The target is an HPt domain-containing protein from Polaromonas. Its site is a helical surface where aromatic and aliphatic side chains lie among glutamines and threonines.

Target sequence: MSTQQQLFQQFLDEQRREYGRSLPGKLGQIEAQWRLAAAVPSAAEPLAQLERLAHTLAGTAGTLGYMATGHAAKALELLLQEAAQAGAGGPGLHAEIERAICCLQDSLPDAAVVPPGAPTQTPDNSPDNPKAAT

The starting design, a 90-residue minibinder: SDLLEEAEKFQKEADSFLDKAWDFLKGPVSKKDYDILDVILDILEFKAVKLEAAAEDEDDPEEFKKILKRIRSKIKKIKKIIKIKKKKFK

The predicted pose of the binder on its target:
């Protein structure tokens, strides 16, 4: 292993650690967006934005080694896709979404824990599902 | 003033990261590290887009747009190189 390769691994690990520290803020954004979507169920844009946030979190967290967070965000994304197809969904689906957000909160890493260096699976490919890069 | 300071700090940090990534890409890189780098570039792109959006409220947004456009162009170049180099993996 070259010294340059070791330095780059340390650099990548620093970026992964920084991302992990940002996760509570990203959860806050998701929670706020869910309040907007729930307050105006007939408006499609707040729910679509929430789906984009969940999609990006699932892919990014998973790739950077935060597997529990990635899986919880994917579960939330799937529920949001179901809600979008049903045109806002019913009371049962709202309760499932709220539970998924609670599970996402429980999945956040401890601030002192660095993810393992092991490879992570990307959560999904993009079979024409628009990705929220925002 | 505060937004300009934030944009200049972002530019400095992003340029440092992108220069290191550029040098690292000259040597052998694992598929896992390409995937990690690709995601980090997406995070930087997102930050640039957010700063561009915030800059629209400034009296003179053109300075911000020049800074952020330069960063996004650099990101685009590196992502293109990653795509080409990843073709070596099955």
């Amino acid at each position: 292993m070259s010294t340059q390769q070791q330095l780059f691994q340390q650099f990548l690990d620093e970026q992964r650690r920084e991302y992990g520290r940002s996760l509570p803020g990203k959860l806050g954004q998701i929670e706020a967006q869910w309040r907007l979507a729930a307050a105006v169920p007939s408006a499609a844009e707040p729910l679509a934005q929430l789906e984009r946030l969940a999609h990006t979190l699932a892919g990014t967290a998973g790739t950077l080694g935060y597997m529990a967070t990635g899986h919880a965000a994917k579960a939330l994304e799937l529920l949001l896709q179901e809600a979008a197809q049903a045109g806002a969904g019913g009371p049962g689906l709202h309760a499932e979404i709220e539970r998924a957000i609670c599970c996402l909160q429980d999945s956040l890493p401890d601030a002192a824990v660095v993810p393992p260096g092991a490879p992570t699976q990307t959560p999904d490919n993009s079979p024409d599902n628009p990705k929220a890069a925002t | 003033s505060d937004l300009l300071e934030e944009a200049e700090k972002f530019q400095k940090e992003a340029d440092s990261f992108l220069d290191k990534a550029w040098d690292f890409l000259k040597g052998p890189v694992s598929k896992k590290d390409y995937d990690i780098l690709d995601v980090i570039l997406d995070i930087l792109e997102f930050k640039a887009v957010k700063l561009e959006a915030a800059a629209e409220d400034e009296d003179d947004p053109e300075e911000f747009k020049k800074i952020l456009k330069r960063i996004r162009s650099k990101i685009k170049k590196i992502k293109k190189i990653i795509k080409i180099k990843k073709k070596k993996f099955k």

Every structure and change in binding described here is a prediction, and none is a measurement.

At the start, the binder's first helix lays Phe17, Lys20 and Phe24 along the target's Gln5, Phe8, Phe11 and Gln15. Its second helix meets the same stretch and reaches across to target Thr60, Thr63 and Leu64. Each candidate edits the baseline, the best binder so far, and is compared with it.

The first candidate, p.Gly27Leu + p.Ala53Trp, is predicted to boost binding. Loop residue Gly27 has no lasting contact, whereas leucine rests against target Gln4, and the binder settles differently. Position 53, in the second helix, has no stable partner either way. The new loop contact plausibly helps, though the edits are not separated. Both enter the baseline.

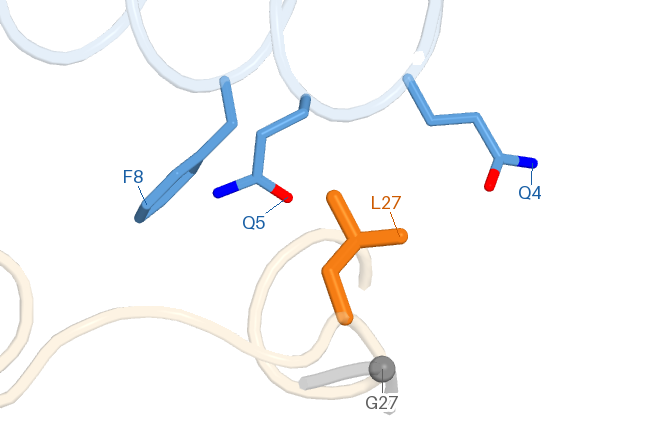
The edit p.Gly27Leu near target Gln4, Gln5 and Phe8, with the old residue gray, the new one orange and target residues blue. These views use one predicted model apiece and draw its polar contacts as dashes; a bond that most other predictions lack is treated as absent in the text.

With p.Leu37Met + p.Lys47Gln, both in the second helix, the ranking hardly moves. Leu37 only grazes target Phe11 and Leu12, while methionine leans on target Phe8. Gln47 gives up a faint contact with the target's tail. One flexible hydrophobic side chain seems to substitute for another, and the baseline stays.

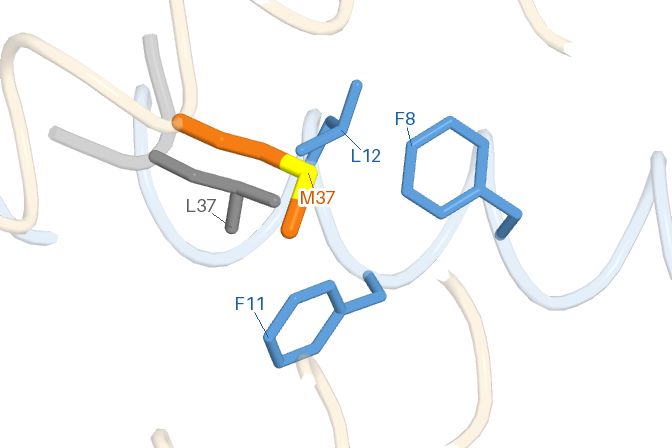
The edit p.Leu37Met beside target Phe8, Phe11 and Leu12.

The related p.Leu37Phe + p.Lys47Gln ranks lower. Phe37 engages target Phe8, Phe11 and Leu12, but the binder moves and its Ile36 loses target Leu64. Since the previous candidate shares Gln47, the difference points to the rigid ring: more contact locally can mean a poorer fit overall.

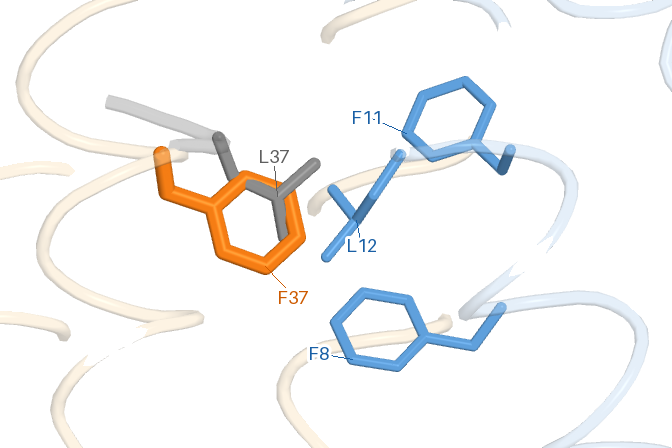
The edit p.Leu37Phe beside target Phe8, Phe11 and Leu12.

The pair p.Phe17Ala + p.Asp42Ala is computed to be strongly unfavorable. Phe17 covers target Phe11 and Gln15, whereas alanine scarcely reaches Phe11, and the binder shifts. Position 42, in the second helix, has no regular contact, so lost packing at 17 is the likelier cause.

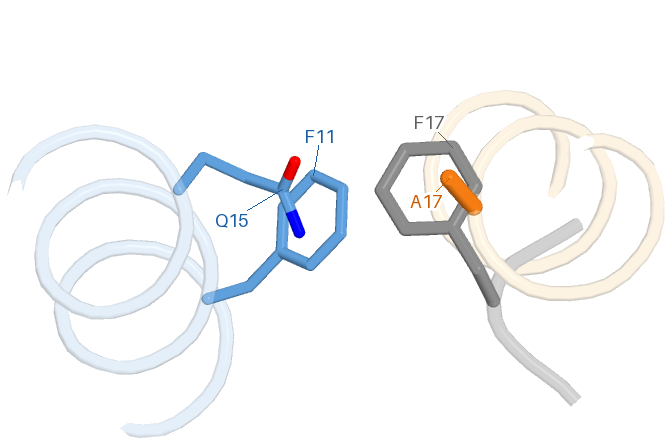
The edit p.Phe17Ala facing target Phe11 and Gln15.

On its own, p.Asp33Tyr is expected to hurt. This second-helix aspartate lies against target Phe8 and Leu12 and hydrogen-bonds to Gln9. Tyrosine keeps the bond and Leu12 but leaves Phe8, while binder Ile36 loses target Leu64. The bulky ring may disturb how the helix sits.

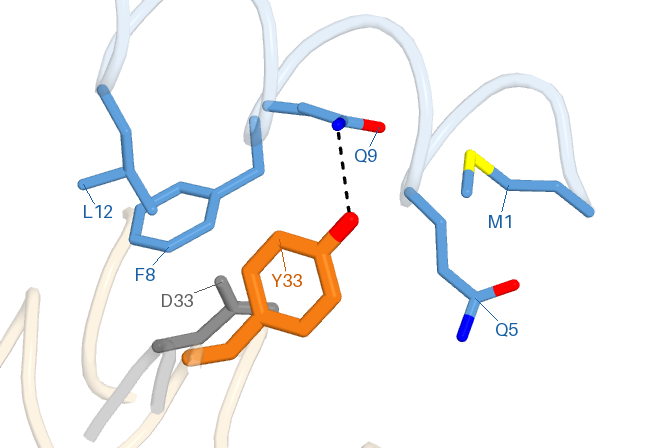
The edit p.Asp33Tyr with target Phe8, Gln9 and Leu12.

The modelled interaction gets weaker with p.Val29Tyr + p.Val39Asn. In the loop, Tyr29 keeps target Phe8 and adds Gln5. In the second helix, Val39 spans target Thr60, Thr63 and Leu64, but asparagine retains only Thr63, with a hydrogen bond. That bond may not repay the lost nonpolar packing, although the tyrosine could also be responsible.

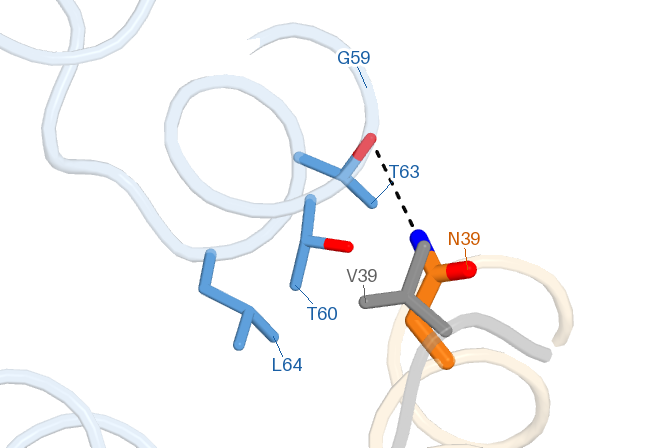
The edit p.Val39Asn near target Thr60, Thr63 and Leu64.

Trimming the second helix with p.Val39Ala + p.Ile43Ala leaves predicted binding about level, so it is not adopted. Ala39 still meets target Thr60, Thr63 and Leu64, and Ala43 still meets target Tyr19. The binder repositions, bringing its Phe46 onto target Leu53 and Thr56, which may compensate for the smaller side chains.

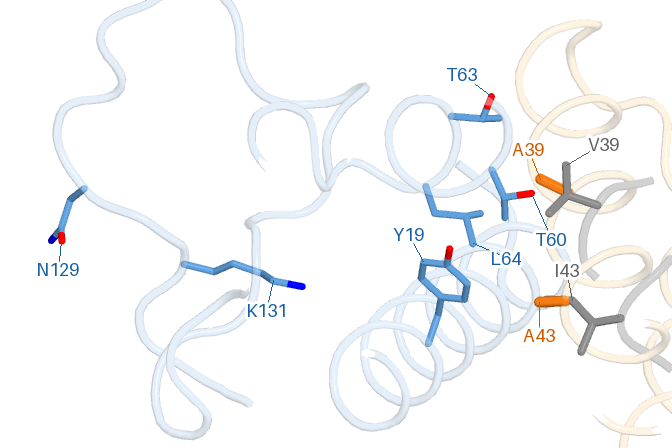
The edits p.Val39Ala + p.Ile43Ala with target Tyr19, Thr60, Thr63 and Leu64.

In the first helix, p.Phe24Thr is predicted to diminish binding. Phenylalanine bridges target Leu7, Phe8 and Phe11, while threonine reaches only Phe8. A short, polar side chain apparently cannot cover this broad hydrophobic patch.

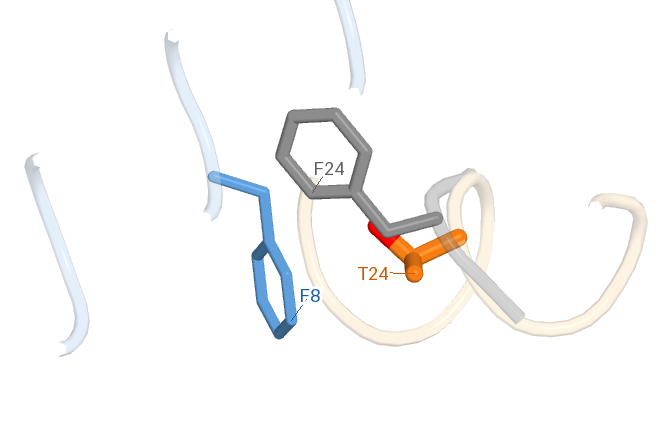
The edit p.Phe24Thr at target Phe8, with the old binder overlaid on the new pose.

The candidate p.Phe24Tyr + p.Leu37Tyr ranks far lower. Tyr24 retains target Leu7, Phe8 and Phe11, and Tyr37 presses on target Phe8 and Leu12, so the contacts alone do not explain the drop. Burying hydroxyl groups in nonpolar surroundings may be costly at either position.

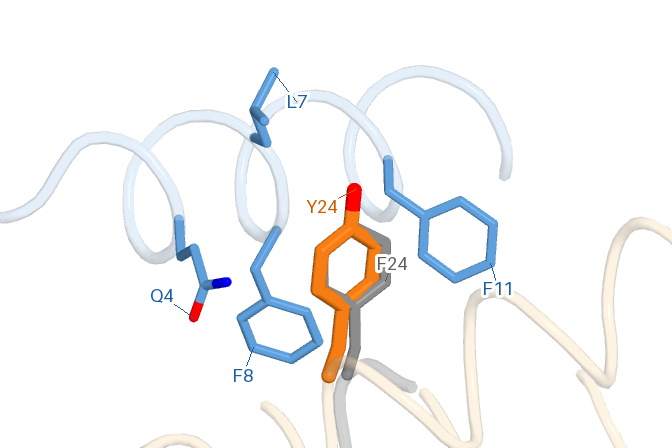
The edit p.Phe24Tyr against target Leu7, Phe8 and Phe11.

For p.Phe24Trp + p.Ile40Met, the modelled interaction gets much weaker. Although larger, Trp24 holds only target Phe8, losing Leu7 and Phe11. Met40, in the second helix, keeps target Gln15 but loses Leu64, which also parts from binder Ile36. Either edit could spoil the match in shape.

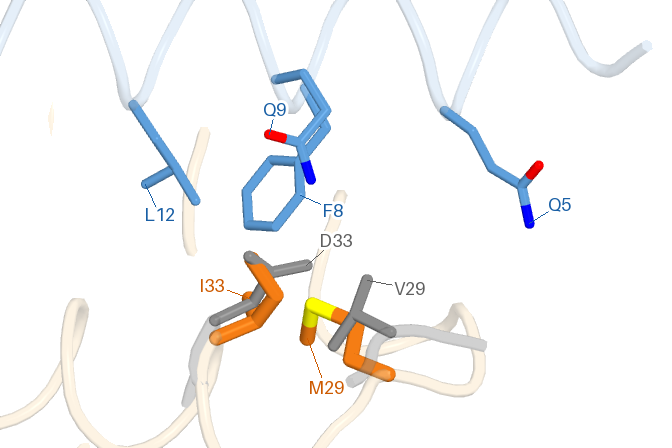
The edits p.Val29Met + p.Asp33Ile near target Phe8, Gln9 and Leu12.



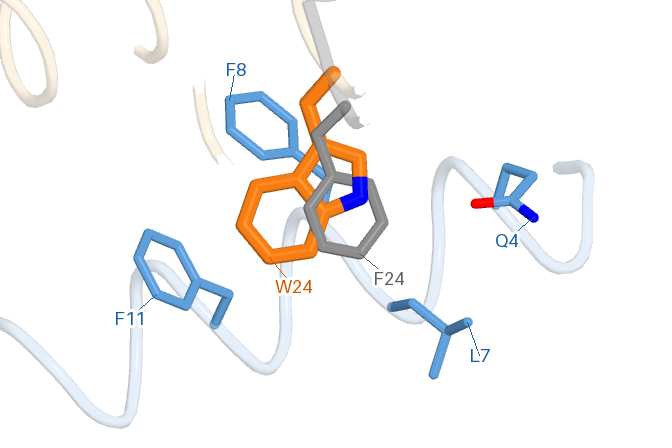
The edit p.Phe24Trp against target Leu7, Phe8 and Phe11.

Tried just before that tryptophan candidate, against the same baseline, p.Val29Met + p.Asp33Ile is computed to be unfavorable. Met29 keeps target Phe8, and Ile33 keeps target Phe8 and Leu12 but cannot hydrogen-bond to Gln9. The lost bond may contribute, though Tyr33 keeps it and also ranks lower, and the methionine's effect is not isolated.

Further along the second helix, p.Phe46Asp + p.Lys50Ser is computed to be roughly neutral. Position 46 loses target Ala132, position 50 has no consistent partner, and the shifted binder brings Lys32 onto target Gln121. The ring's contact with the target's tail appears dispensable. The baseline still carries only the first pair of edits.

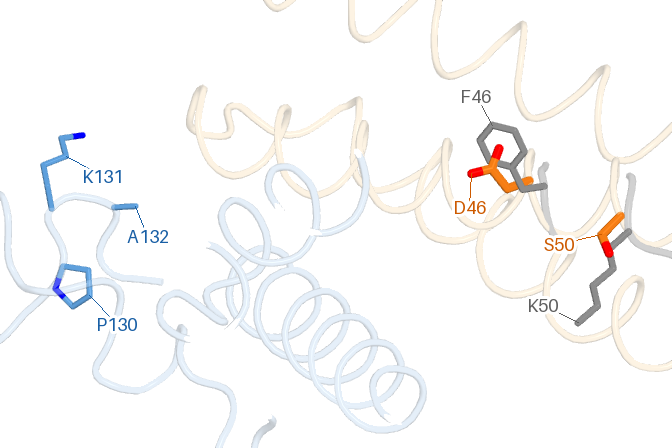
The edits p.Phe46Asp + p.Lys50Ser near target Pro130, Lys131 and Ala132.

The single edit p.Phe17Val is expected to help, and it joins the baseline. Valine meets target Phe11 and Gln15 just as phenylalanine does, so the contacts do not reveal why. Perhaps it fits more comfortably than a ring while retaining the reach that alanine lacks.

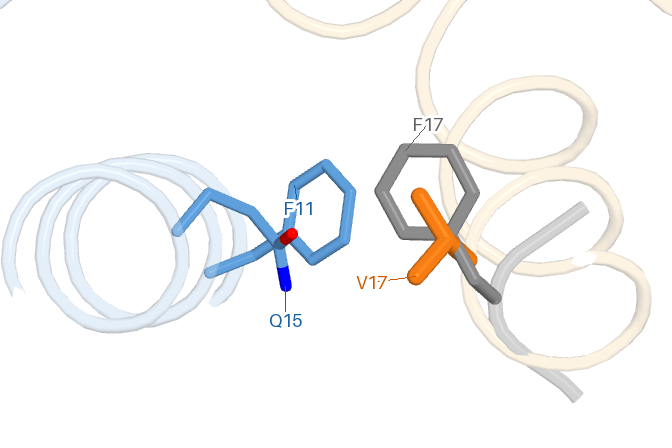
The edit p.Phe17Val facing target Phe11 and Gln15.

Against this new baseline, p.Leu37Met + p.Lys50Arg ranks about equal and is set aside. Methionine again trades a glancing contact with target Phe11 for packing against Phe8. Arg50, like lysine, is positively charged and merely brushes target Gln29.

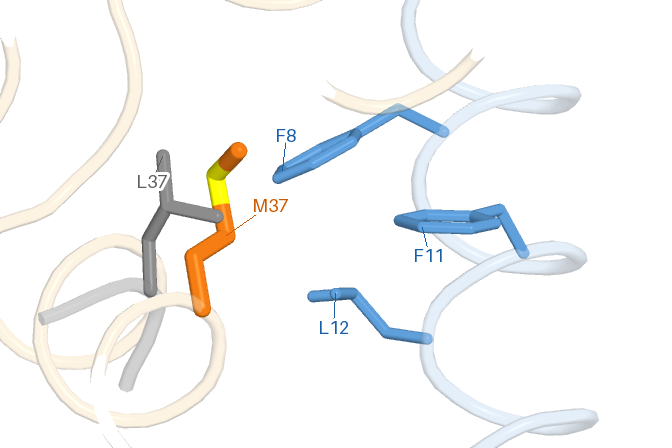
The edit p.Leu37Met among target Phe8, Phe11 and Leu12.

The modelled interaction gets stronger with p.Val29Leu + p.Lys50Asp, and both edits are carried forward. Leu29 stays on target Phe8, Asp50 drops the faint contact with target Gln29, and binder Asp33 leaves target Leu12. A better fit from the longer leucine or the charge reversal at 50 could account for the gain.

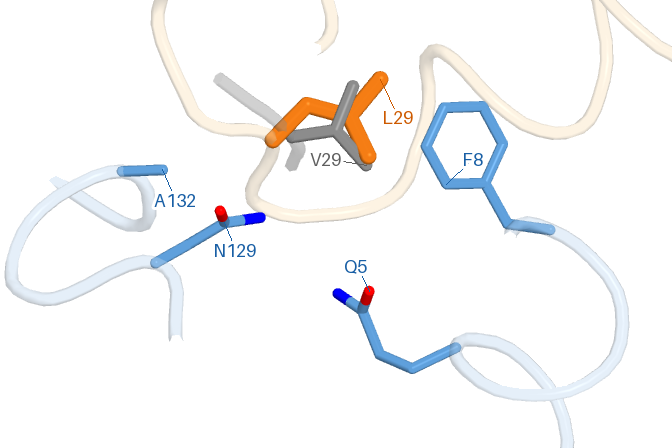
The edit p.Val29Leu near target Gln5 and Phe8.

In the third helix, p.Lys74Arg has little effect on predicted binding and is not kept. Neither side chain engages the target, and the charge is conserved. Binder Val17 loses target Gln15 without an evident penalty.

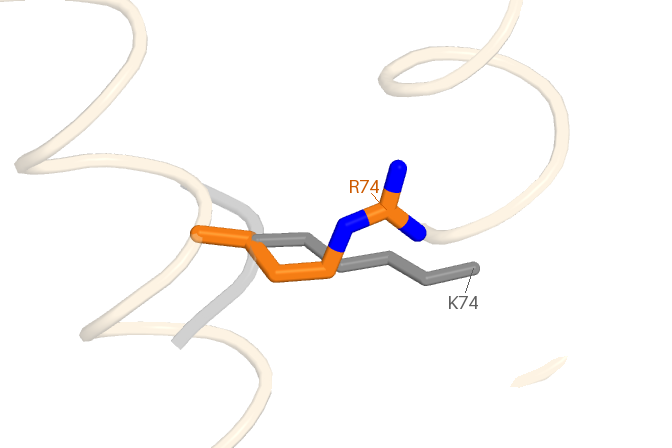
The edit p.Lys74Arg, with no target residue near enough to draw.

The combination p.Val17Lys + p.Pro28Trp is predicted to diminish binding sharply. In the baseline, Val17 sits against target Phe11 and Gln15, and the backbone of loop residue Pro28 hydrogen-bonds to target Gln5. The edited binder cannot be placed reliably, so its contacts are unknown. A charge beside the aromatic patch or the loss of proline's rigidity could be to blame.

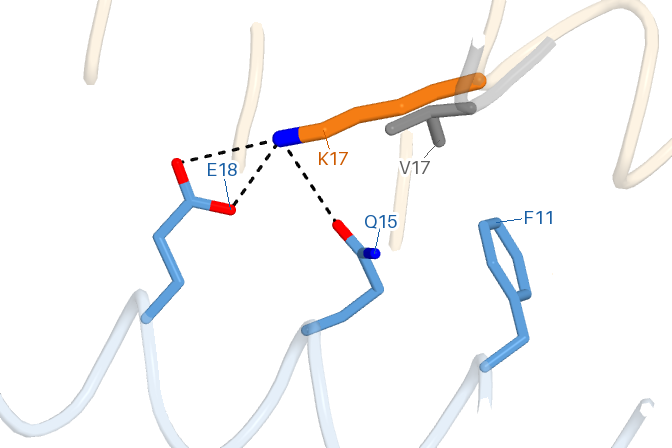
The edit p.Val17Lys with target Phe11, Gln15 and Glu18.

Taken alone, p.Leu37Ala ranks lower. In this baseline Leu37 rests on target Phe8, which alanine does not reach. Binder Trp53 gains target Arg52, apparently too little to make up for the missing hydrophobic bulk.

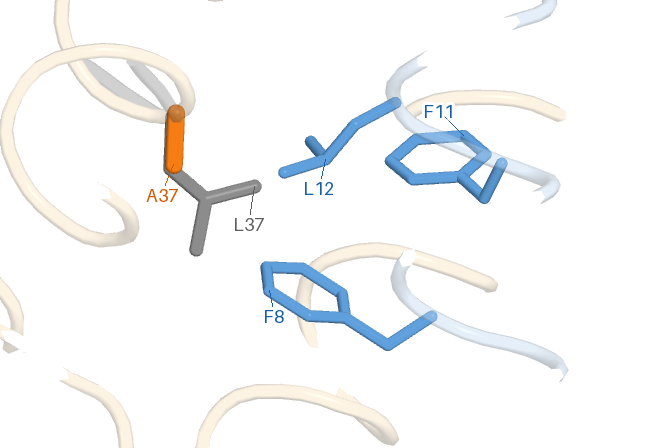
The edit p.Leu37Ala beside target Phe8, Phe11 and Leu12.

The candidate p.Glu5Arg + p.Asp60His is expected to make little difference, and the baseline stands. These binder positions, in the first helix and a loop, hold no lasting target contact before or after, which probably explains why their charges matter so little.

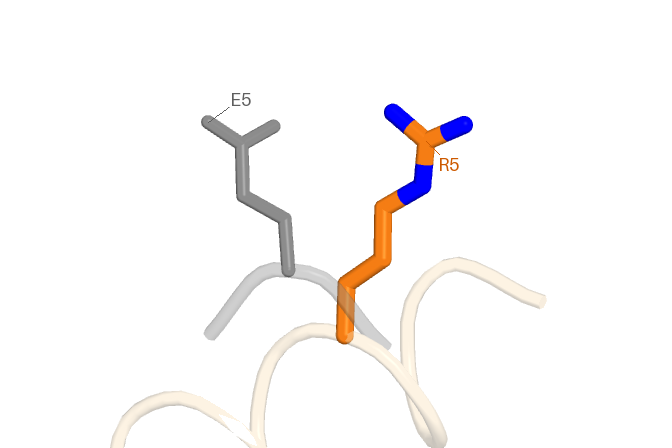
The edit p.Glu5Arg, with no target residue near enough to draw.

The best design overall carries p.Phe17Val + p.Gly27Leu + p.Val29Leu + p.Lys50Asp + p.Ala53Trp. It ranks far higher than the start, and its interface is predicted with confidence.

Final sequence: SDLLEEAEKFQKEADSVLDKAWDFLKLPLSKKDYDILDVILDILEFKAVDLEWAAEDEDDPEEFKKILKRIRSKIKKIKKIIKIKKKKFK

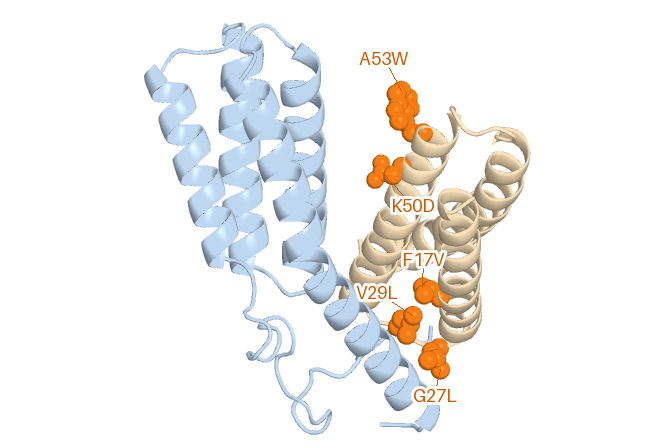
The whole final complex, with the target pale blue, the binder pale orange and side chains that differ from the start as orange spheres.

The predictions favor a binder that covers the target's Phe8 and Phe11 with well-sized hydrophobic side chains: valine at 17, phenylalanine at 24, and leucine or methionine at 37. Loop leucines at 27 and 29 cover target Gln4, Gln5 and Phe8, though each arrives with a second edit. Aspartate remains the preferred residue at 33. Binder positions 39 and 43 serve the neighboring surface around target Tyr19, Thr60, Thr63 and Leu64, where nonpolar side chains as small as alanine are tolerated.

The predictions argue against threonine at 24, tyrosine at 33, and alanine or an aromatic ring at 37. With less certainty, because the edits come in pairs, they also disfavor alanine or lysine at 17, tyrosine or tryptophan at 24, and asparagine at 39. Across this site, they reward fit more than sheer side-chain size.